Target, an RNase III domain-containing protein from Paracoccidioides: MAPLIEAALAVQGVKVNAIESTIEYSFTNSNLCLEALWIASPITGEGNTKLAQAGDDAVKLALAVSGFENGQISEITSARALNCHLGNKGFEIELQEHMIREISSGDISTETMATTVAALSGAVFLDSDKNLSILLRVTDILGLSPET

Starting binder, an antibody Fv: VH: EVQLQESGPSLVKPSQTLSLTCSVTGDKVDFIRWSWIRKFPGNKLEYMGYIGVKGETYYHPSLKSRISITRDTSKNQYYLQLNSVTTEDTATYYCASDVGFVWGAGTTVTVSS VL: DIVLTQSPATLSVTPGDSVSLSCRASQSIDTSLHWYQQKSHESPRLLIKYASKLESGIPSRFSGSGSGTDFTLSINSVETEDFGMYFCQQNLELPWTFGGGTKLEIK

Computed backbone of the complex, before any changes:
């Protein structure tokens, strides 16, 4: 069984490497990155949904802080508008290529993509020991900040 | 735009310690992983190691007993120390972002009596 | 350690020719393979990430392909500015390693 374990670890390593390159952040705990990519299903359970909750709140905080420092009210005023924006950016960086999901799954919805982007943001935030400056850097790279 | 610049001595005697500095602009030395890579005469490249976001380090196994990578976030610099050098350590030394995505200009270090 | 073997060691071509450079890994690295160019007296420059992703600012005449153990960097219609050294690098498994390089030179 060692060859199957080696193949699975290699696939996970490739996914983490690709994500780190895309968001320009190197995870200390790569399991957070892998969890963010794990799509909820009847078989896998909740998947990345709890991490996405943390990420969604952290991104909202980052945007609010950035808006205060710049003397601007946040341009993203609703959860629906933020959700759509995250989903669109996720598709732009081709995140669907790295999601961990059931083979029989249909097309990836904008809501599922937004959840994954939020989960990745949460993973960065937690892995960096809740470093808001690092999160803001990643949100700028992904184009999530309205000031970009 | 990220820019990196190495500095340090161009000549080091055998058994001494090689110390190099990488000055970084356009990003922070504690926001991503930063690397040291060297190129030997004959165009052989060796990945030496990195320092990560939380200050964790990785060192190539062949260098592990002699190498140290540190940083100073207030100066936005990170450093290479290589102890007990020999003529086989003569190389061009590069600092680089992450795994090698952006490279510094490089500094050639000769180890000779 | 994962060994990357580049071939040929030297490739002599006339500007306008199309060329392919090979990088072979000693074990599967999936697509965790990057290509660099280094011209005389310059530092390396990233061309291709993850076997096939062209880096921003790199001319489209460069392309990469392959997965697993066999990788190719292709240059369509070589220009005079393309002569120099080309290196592959894997970053799947530490220590991360480089190939020995291919020198692209004018015939």
């Amino acid at each position: 069984m060692a060859p199957l374990i080696e193949a699975a670890l290699a696939v996970q390593g490739v996914k983490v490497n690709a994500i780190e390159s895309t968001i320009e952040y190197s995870f200390t705990n790569s399991n957070l990155c892998l969890e963010a990519l794990w799509i909820a299903s009847p078989i896998t359970g909740e998947g990345n949904t709890k991490l996405a909750q943390a990420g969604d709140d952290a991104v909202k905080l980052a945007l609010a802080v950035s808006g205060f420092e710049n003397g601007q009210i946040s341009e993203i005023t609703s959860a629906r508008a933020l959700n759509c924006h995250l989903g669109n950016k996720g598709f732009e960086i081709e995140l669907q290529e790295h999601m961990i999901r059931e083979i029989s799954s249909g097309d990836i919805s904008t809501e599922t993509m937004a959840t994954t982007v939020a989960a990745l943001s949460g993973a960065v935030f937690l892995d960096s020991d809740k470093n808001l400056s690092i999160l803001l850097r990643v949100t700028d790279i992904l184009g999530l900040s309205p000031e970009t | 735009e990220v820019q990196l610049q190495e500095s340090g001595p161009s000549l080091v005697k055998p058994s001494q310690t090689l110390s190099l500095t990488c000055s970084v602009t356009g990003d922070k030395v504690d926001f991503i992983r930063w690397s040291w890579i060297r190129k030997f005469p004959g165009n052989k490249l060796e990945y030496m190691g990195y320092i990560g976001v939380k200050g964790e380090t990785y060192y190539h196994p062949s260098l592990k007993s002699r190498i140290s990578i540190t940083r100073d976030t207030s100066k936005n610099q990170y450093y290479l120390q290589l102890n007990s050098v020999t003529t086989e350590d003569t190389a061009t030394y590069y600092c680089a972002s992450d795994v090698g995505f952006v490279w510094g200009a490089g500094t050639t270090v000769t180890v000779s009596s | 350690d994962i060994v990357l073997t580049q071939s040929p060691a030297t490739l002599s071509v006339t500007p306008g020719d199309s060329v392919s450079l090979s990088c072979r890994a000693s074990q599967s690295i999936d697509t965790s393979l990057h290509w660099y160019q280094q011209k005389s007296h310059e530092s390396p420059r990233l061309l291709i990430k993850y076997a096939s992703k062209l880096e921003s600012g790199i001319p489209s005449r460069f392309s990469g392909s392959g997965s697993g153990t066999d990788f190719t960097l292709s240059i369509n219609s070589v220009e005079t500015e393309d002569f120099g050294m080309y290196f592959c690098q894997q970053n799947l498994e530490l220590p991360w390693t480089f190939g020995g390089g291919t020198k692209l030179e004018i015939k």

Binder residues carry the prefix H: (heavy) or L: (light), target residues carry none, and numbering runs sequentially along each chain. All structures and outcomes were computed, and none was checked by experiment.

The light chain lay against a helix running from G13 to T22. The heavy chain reached E20, the loop from Y25 to T28, D127 and D129, and a helical patch of S133, I134 and R137. Each candidate was compared with its parent, the best design up to that point.

After L:Y50K, predicted affinity was much higher. The CDR-L2 tyrosine had rested on N17, A18 and S21, hydrogen bonding to the N17 backbone. Lysine kept A18 and S21 and hydrogen bonded to T22, so a flexible polar side chain may suit this helix better. Heavy-chain contacts also changed, with the salt bridge from H:R33 to E20 among those lost. This candidate became the parent.

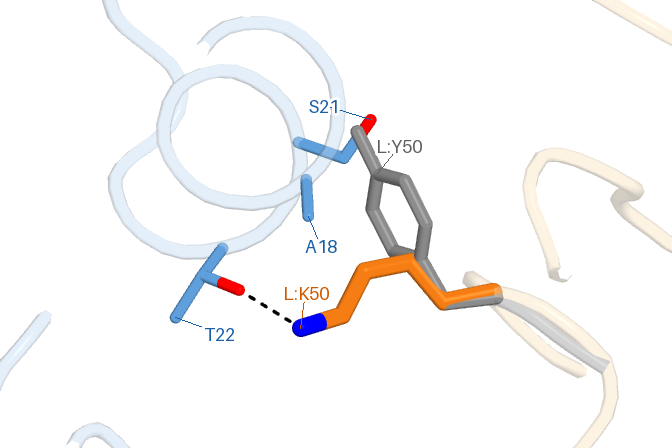
L:Y50K near A18, S21 and T22, with the old binder laid onto the new pose, the old side chain gray, the new one orange and target residues blue. Throughout, dashed lines are the polar contacts of just the one model drawn; the text follows the consensus of the predictions, so the two can differ.

With H:K54N, modelled binding suffered badly. The CDR-H2 lysine had touched T28, hydrogen bonded to the D127 backbone and formed a salt bridge with D129. The asparagine variant could not be placed reliably, perhaps because a short, neutral side chain cannot serve that acidic spot.

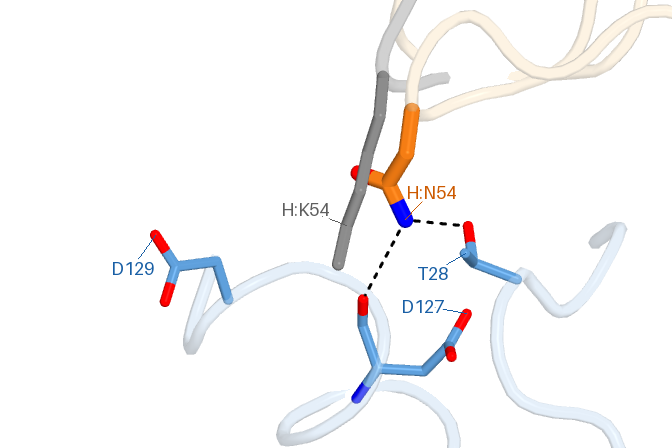
H:K54N with T28, D127 and D129.

For H:K54H+H:F101H+L:K53R, predicted affinity fell steeply, and no dependable pose emerged. Besides replacing the lysine at D129, the swaps changed a CDR-H3 phenylalanine lying on S21 and E24 and a CDR-L2 lysine paired with E94. Their effects could not be separated, though histidine, like asparagine, is mostly uncharged.

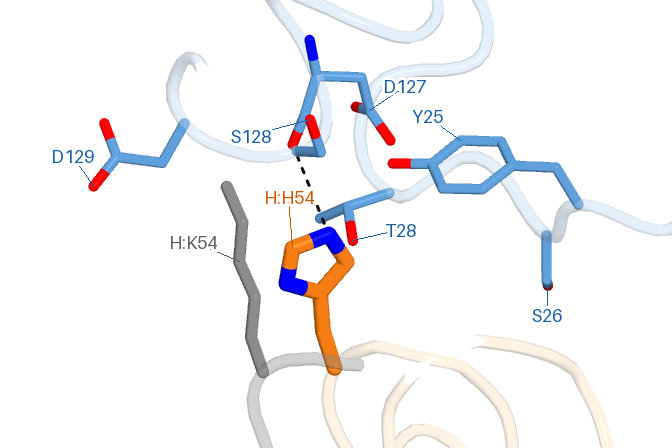
H:K54H with the Y25 to T28 loop, D127 and D129.

As far as modelled binding went, H:F31Y+H:G100K+L:E93Q was beneficial. In CDR-H1, tyrosine kept phenylalanine's contacts with I134 and R137 but left S133. In CDR-H3, where glycine had made no lasting contact, lysine formed a salt bridge with E24, despite sitting near the positive R137. L:93 stayed off the target. The pose shifted, and H:R33 regained E20. No single swap could be credited, and all three entered the new parent.

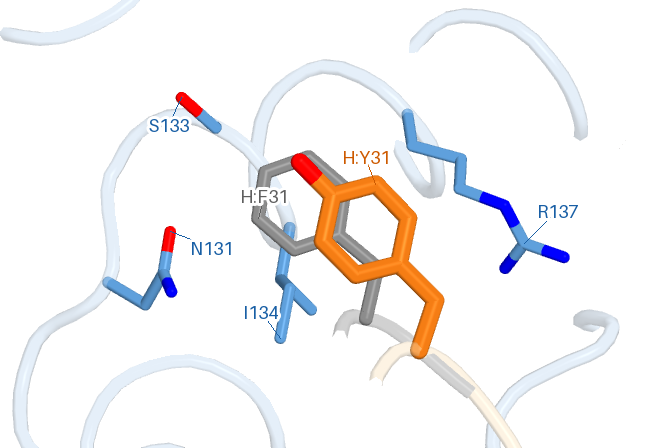
H:F31Y with S133, I134 and R137.

Following H:R33S+L:D30I+L:K53M, predicted binding was greatly reduced. Serine in CDR-H1 still hydrogen bonded to S26 but lacked arginine's salt bridge to E20. Methionine gave up lysine's bridges to E94 and E97. Isoleucine in CDR-L1 extended aspartate's V14 contact to A10 and V11, which apparently could not offset the lost charge pairs.

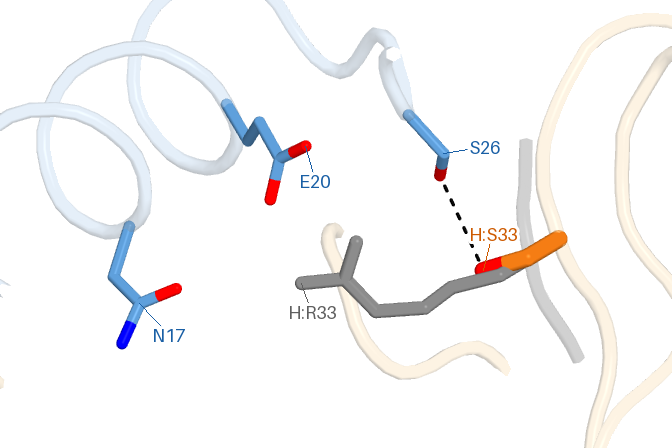
H:R33S with N17, E20 and S26.

After H:Y31R+H:R33H+L:I29L, expected affinity was far lower, with no trustworthy pose. The ring on I134 and R137 had become a positive side chain, and the partner of E20 had become shorter and largely neutral. Either could have mattered, whereas L:I29 had made no stable target contact.

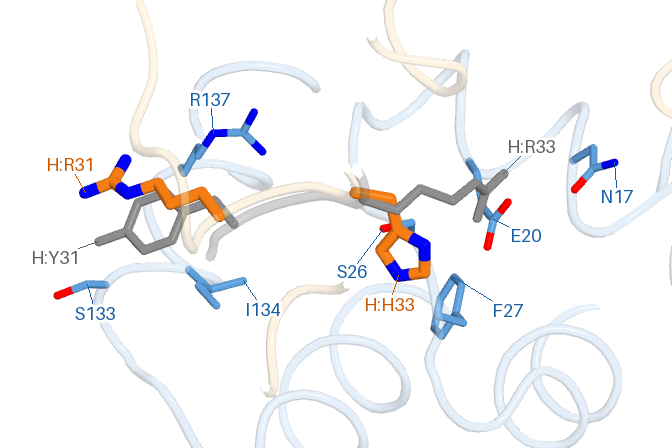
H:R33H and H:Y31R with E20, S26, I134 and R137, the variant laid onto the earlier design's pose.

With H:Y31L, computed binding suffered. Leucine touched I134 and R137 as tyrosine had, but a branched side chain may cover them less well than a flat ring. Elsewhere, H:D27 came near the like-charged E24, and H:V99 lost its contact with that residue.

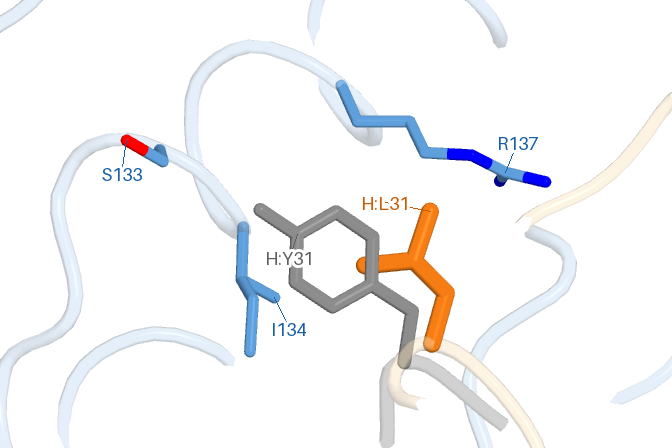
H:Y31L with S133, I134 and R137.

For H:Y31W, predicted affinity stayed about level. Tryptophan retained I134 and R137 and also reached S133. The patch seemed to accept a larger aromatic ring without rewarding it, and the parent kept tyrosine.

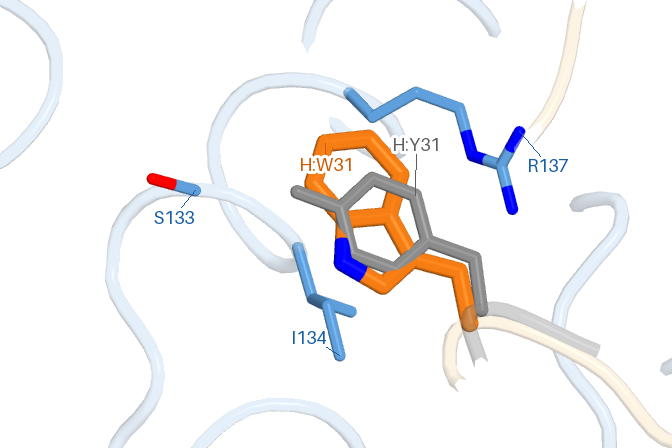
H:Y31W with S133, I134 and R137.

In the model, H:R33L was highly detrimental to binding and left the pose uncertain. Arginine had paired with E20, lain against S26 and hydrogen bonded to it through the backbone. Leucine offers neither that reach nor that charge, which may explain the drop.

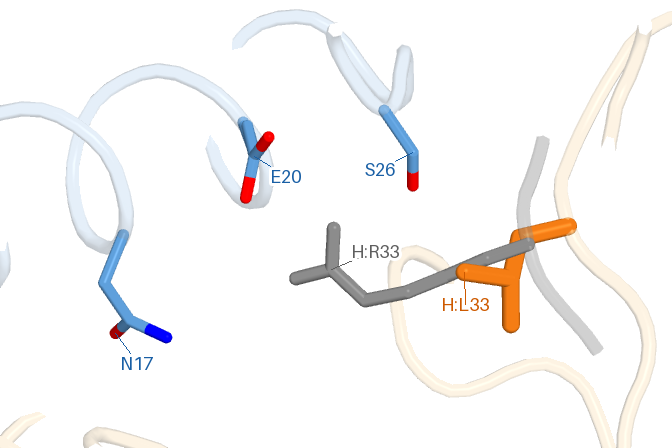
H:R33L with N17, E20 and S26.

Following L:D30V, predicted binding was essentially unaltered. Valine kept aspartate's V14 contact and added A10, while L:K50 lost hydrogen bonds to A18 and S21. Gains and losses may have cancelled, and the swap was not kept.

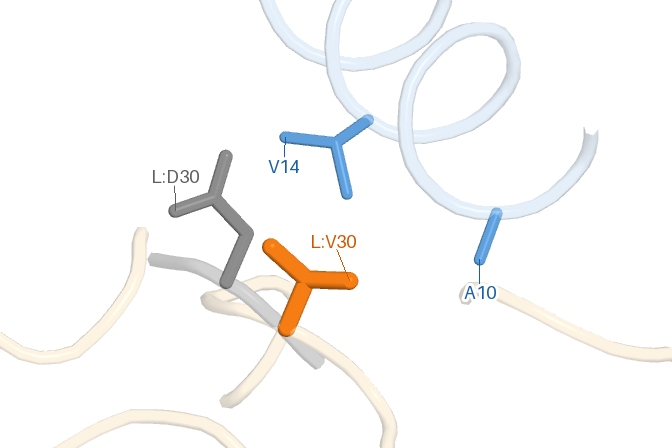
L:D30V with A10 and V14.

After H:V53F, modelled affinity was much lower. The CDR-H2 valine had nestled against Y25, and the phenylalanine variant had no credible placement. The ring may have been too bulky for that space.

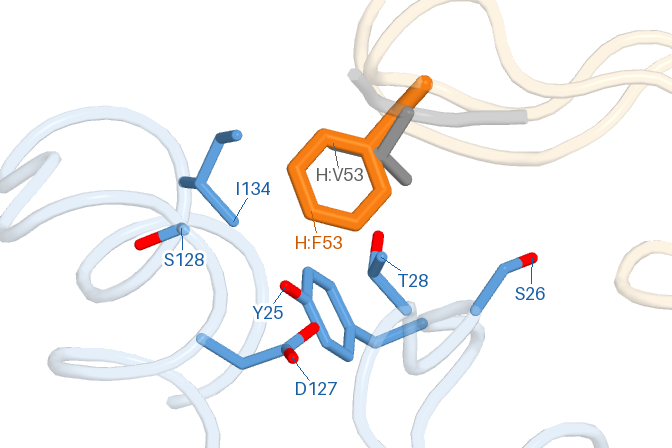
H:V53F with Y25, S26 and T28.

With H:R33M, predicted binding suffered severely, and the pose was again unresolved. Methionine is long and flexible but cannot form arginine's salt bridge with E20, suggesting that a long side chain alone was not enough.

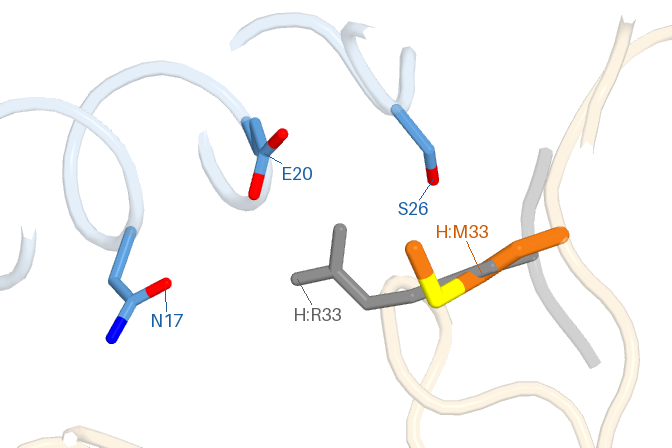
H:R33M with N17, E20 and S26.

For H:Y31E, expected affinity fell sharply. Glutamate still touched I134 and R137 and even formed a salt bridge with the latter, while H:V53 lost Y25. Putting a charge against the nonpolar I134, and giving up the ring, probably cost more than the bridge returned.

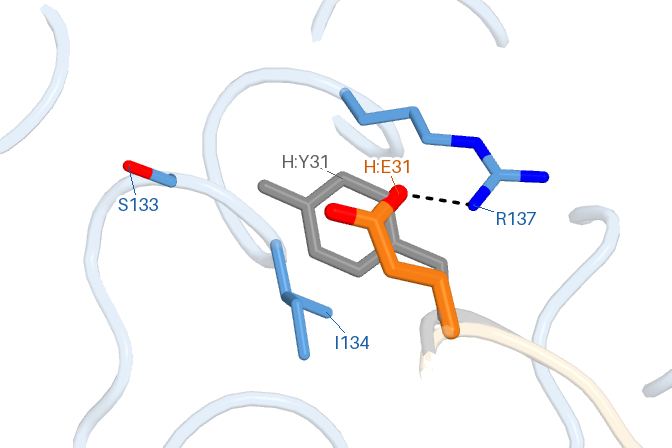
H:Y31E with S133, I134 and R137.

For computed binding, H:V53T+L:N91A+L:L92I was strongly detrimental. Threonine traded valine's packing on Y25 for a hydrogen bond to the S26 backbone. In CDR-L3, alanine only grazed N17, where asparagine had packed and made a backbone hydrogen bond, and isoleucine kept V14 but lost G13. L:K50 also lost its hydrogen bonds to A18, S21 and T22, so the cause could not be pinned to one swap.

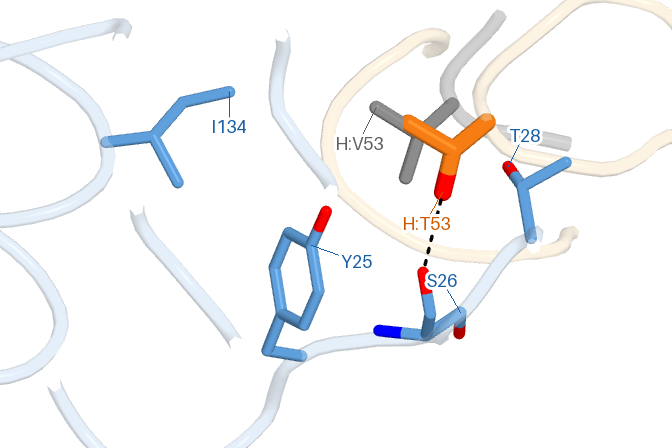
H:V53T with Y25, S26 and T28.

Following H:I32Y+H:R33Q+H:E56I, predicted binding was heavily reduced, and no pose was convincing. The swaps enlarged a CDR-H1 residue lying on Y25, neutralized the partner of E20 and removed the CDR-H2 glutamate that had hydrogen bonded to T28. Given the other swaps at H:33, losing arginine might have been enough.

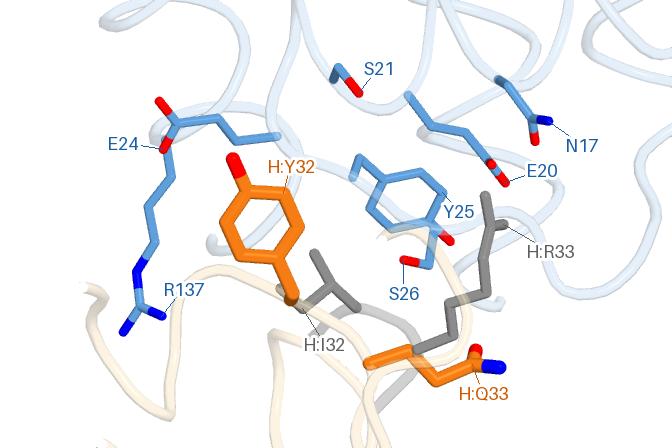
H:R33Q and H:I32Y with E20, Y25 and S26.

After L:S32L, modelled affinity was about the same. The CDR-L1 serine had only brushed V14, whereas leucine lay against K15, N17 and A18. The added contact brought no clear gain, for reasons the structure did not reveal, and serine stayed.

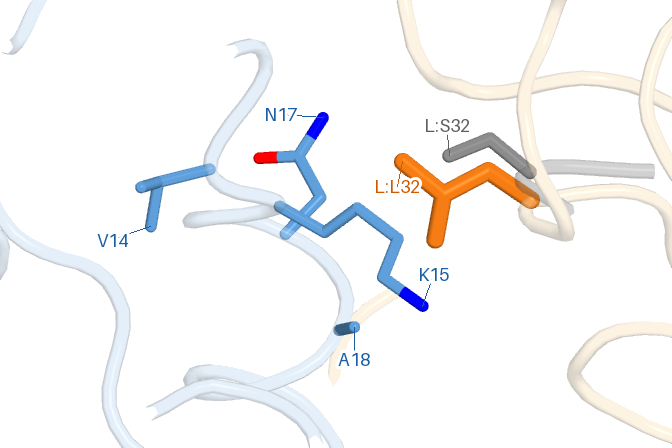
L:S32L with V14, K15, N17 and A18.

With H:R33I, predicted binding suffered greatly, and the binder could not be positioned with confidence. Like leucine and methionine, isoleucine had no charge to offer E20 and no polar tip, a likely reason for their shared result.

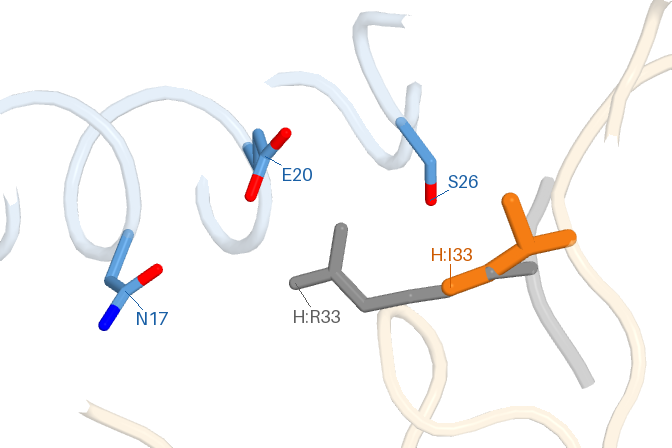
H:R33I with N17, E20 and S26.

The best design overall was L:Y50K+H:F31Y+H:G100K+L:E93Q. It was predicted to bind far better than the starting antibody, with moderate confidence in its interface.

Final sequence: VH: EVQLQESGPSLVKPSQTLSLTCSVTGDKVDYIRWSWIRKFPGNKLEYMGYIGVKGETYYHPSLKSRISITRDTSKNQYYLQLNSVTTEDTATYYCASDVKFVWGAGTTVTVSS VL: DIVLTQSPATLSVTPGDSVSLSCRASQSIDTSLHWYQQKSHESPRLLIKKASKLESGIPSRFSGSGSGTDFTLSINSVETEDFGMYFCQQNLQLPWTFGGGTKLEIK

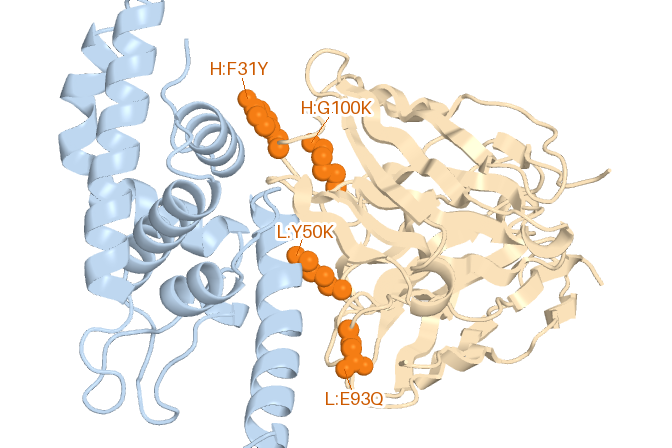
The whole final complex, with the target pale blue, the binder pale orange and side chains that differ from the start as orange spheres.

The predictions favored positive side chains facing this target's acidic residues. The clearest cases were arginine at H:33, by E20 and S26, and lysine at H:54, by D127 and D129. Lysines at H:100, by E24, and L:53, by E94 and E97, fitted the pattern, though neither was tested alone. At L:50, lysine was strongly preferred to tyrosine along A18, S21 and T22.

The models also favored an aromatic ring at H:31 over I134 and R137, with tyrosine and tryptophan about equal, and a compact nonpolar valine at H:53 against Y25. They argued against neutralizing H:33 or H:54, placing leucine or a charge at H:31, or putting a bulky ring at H:53. Extra hydrophobic contact from L:30 or L:32 was tolerated but brought no predicted gain.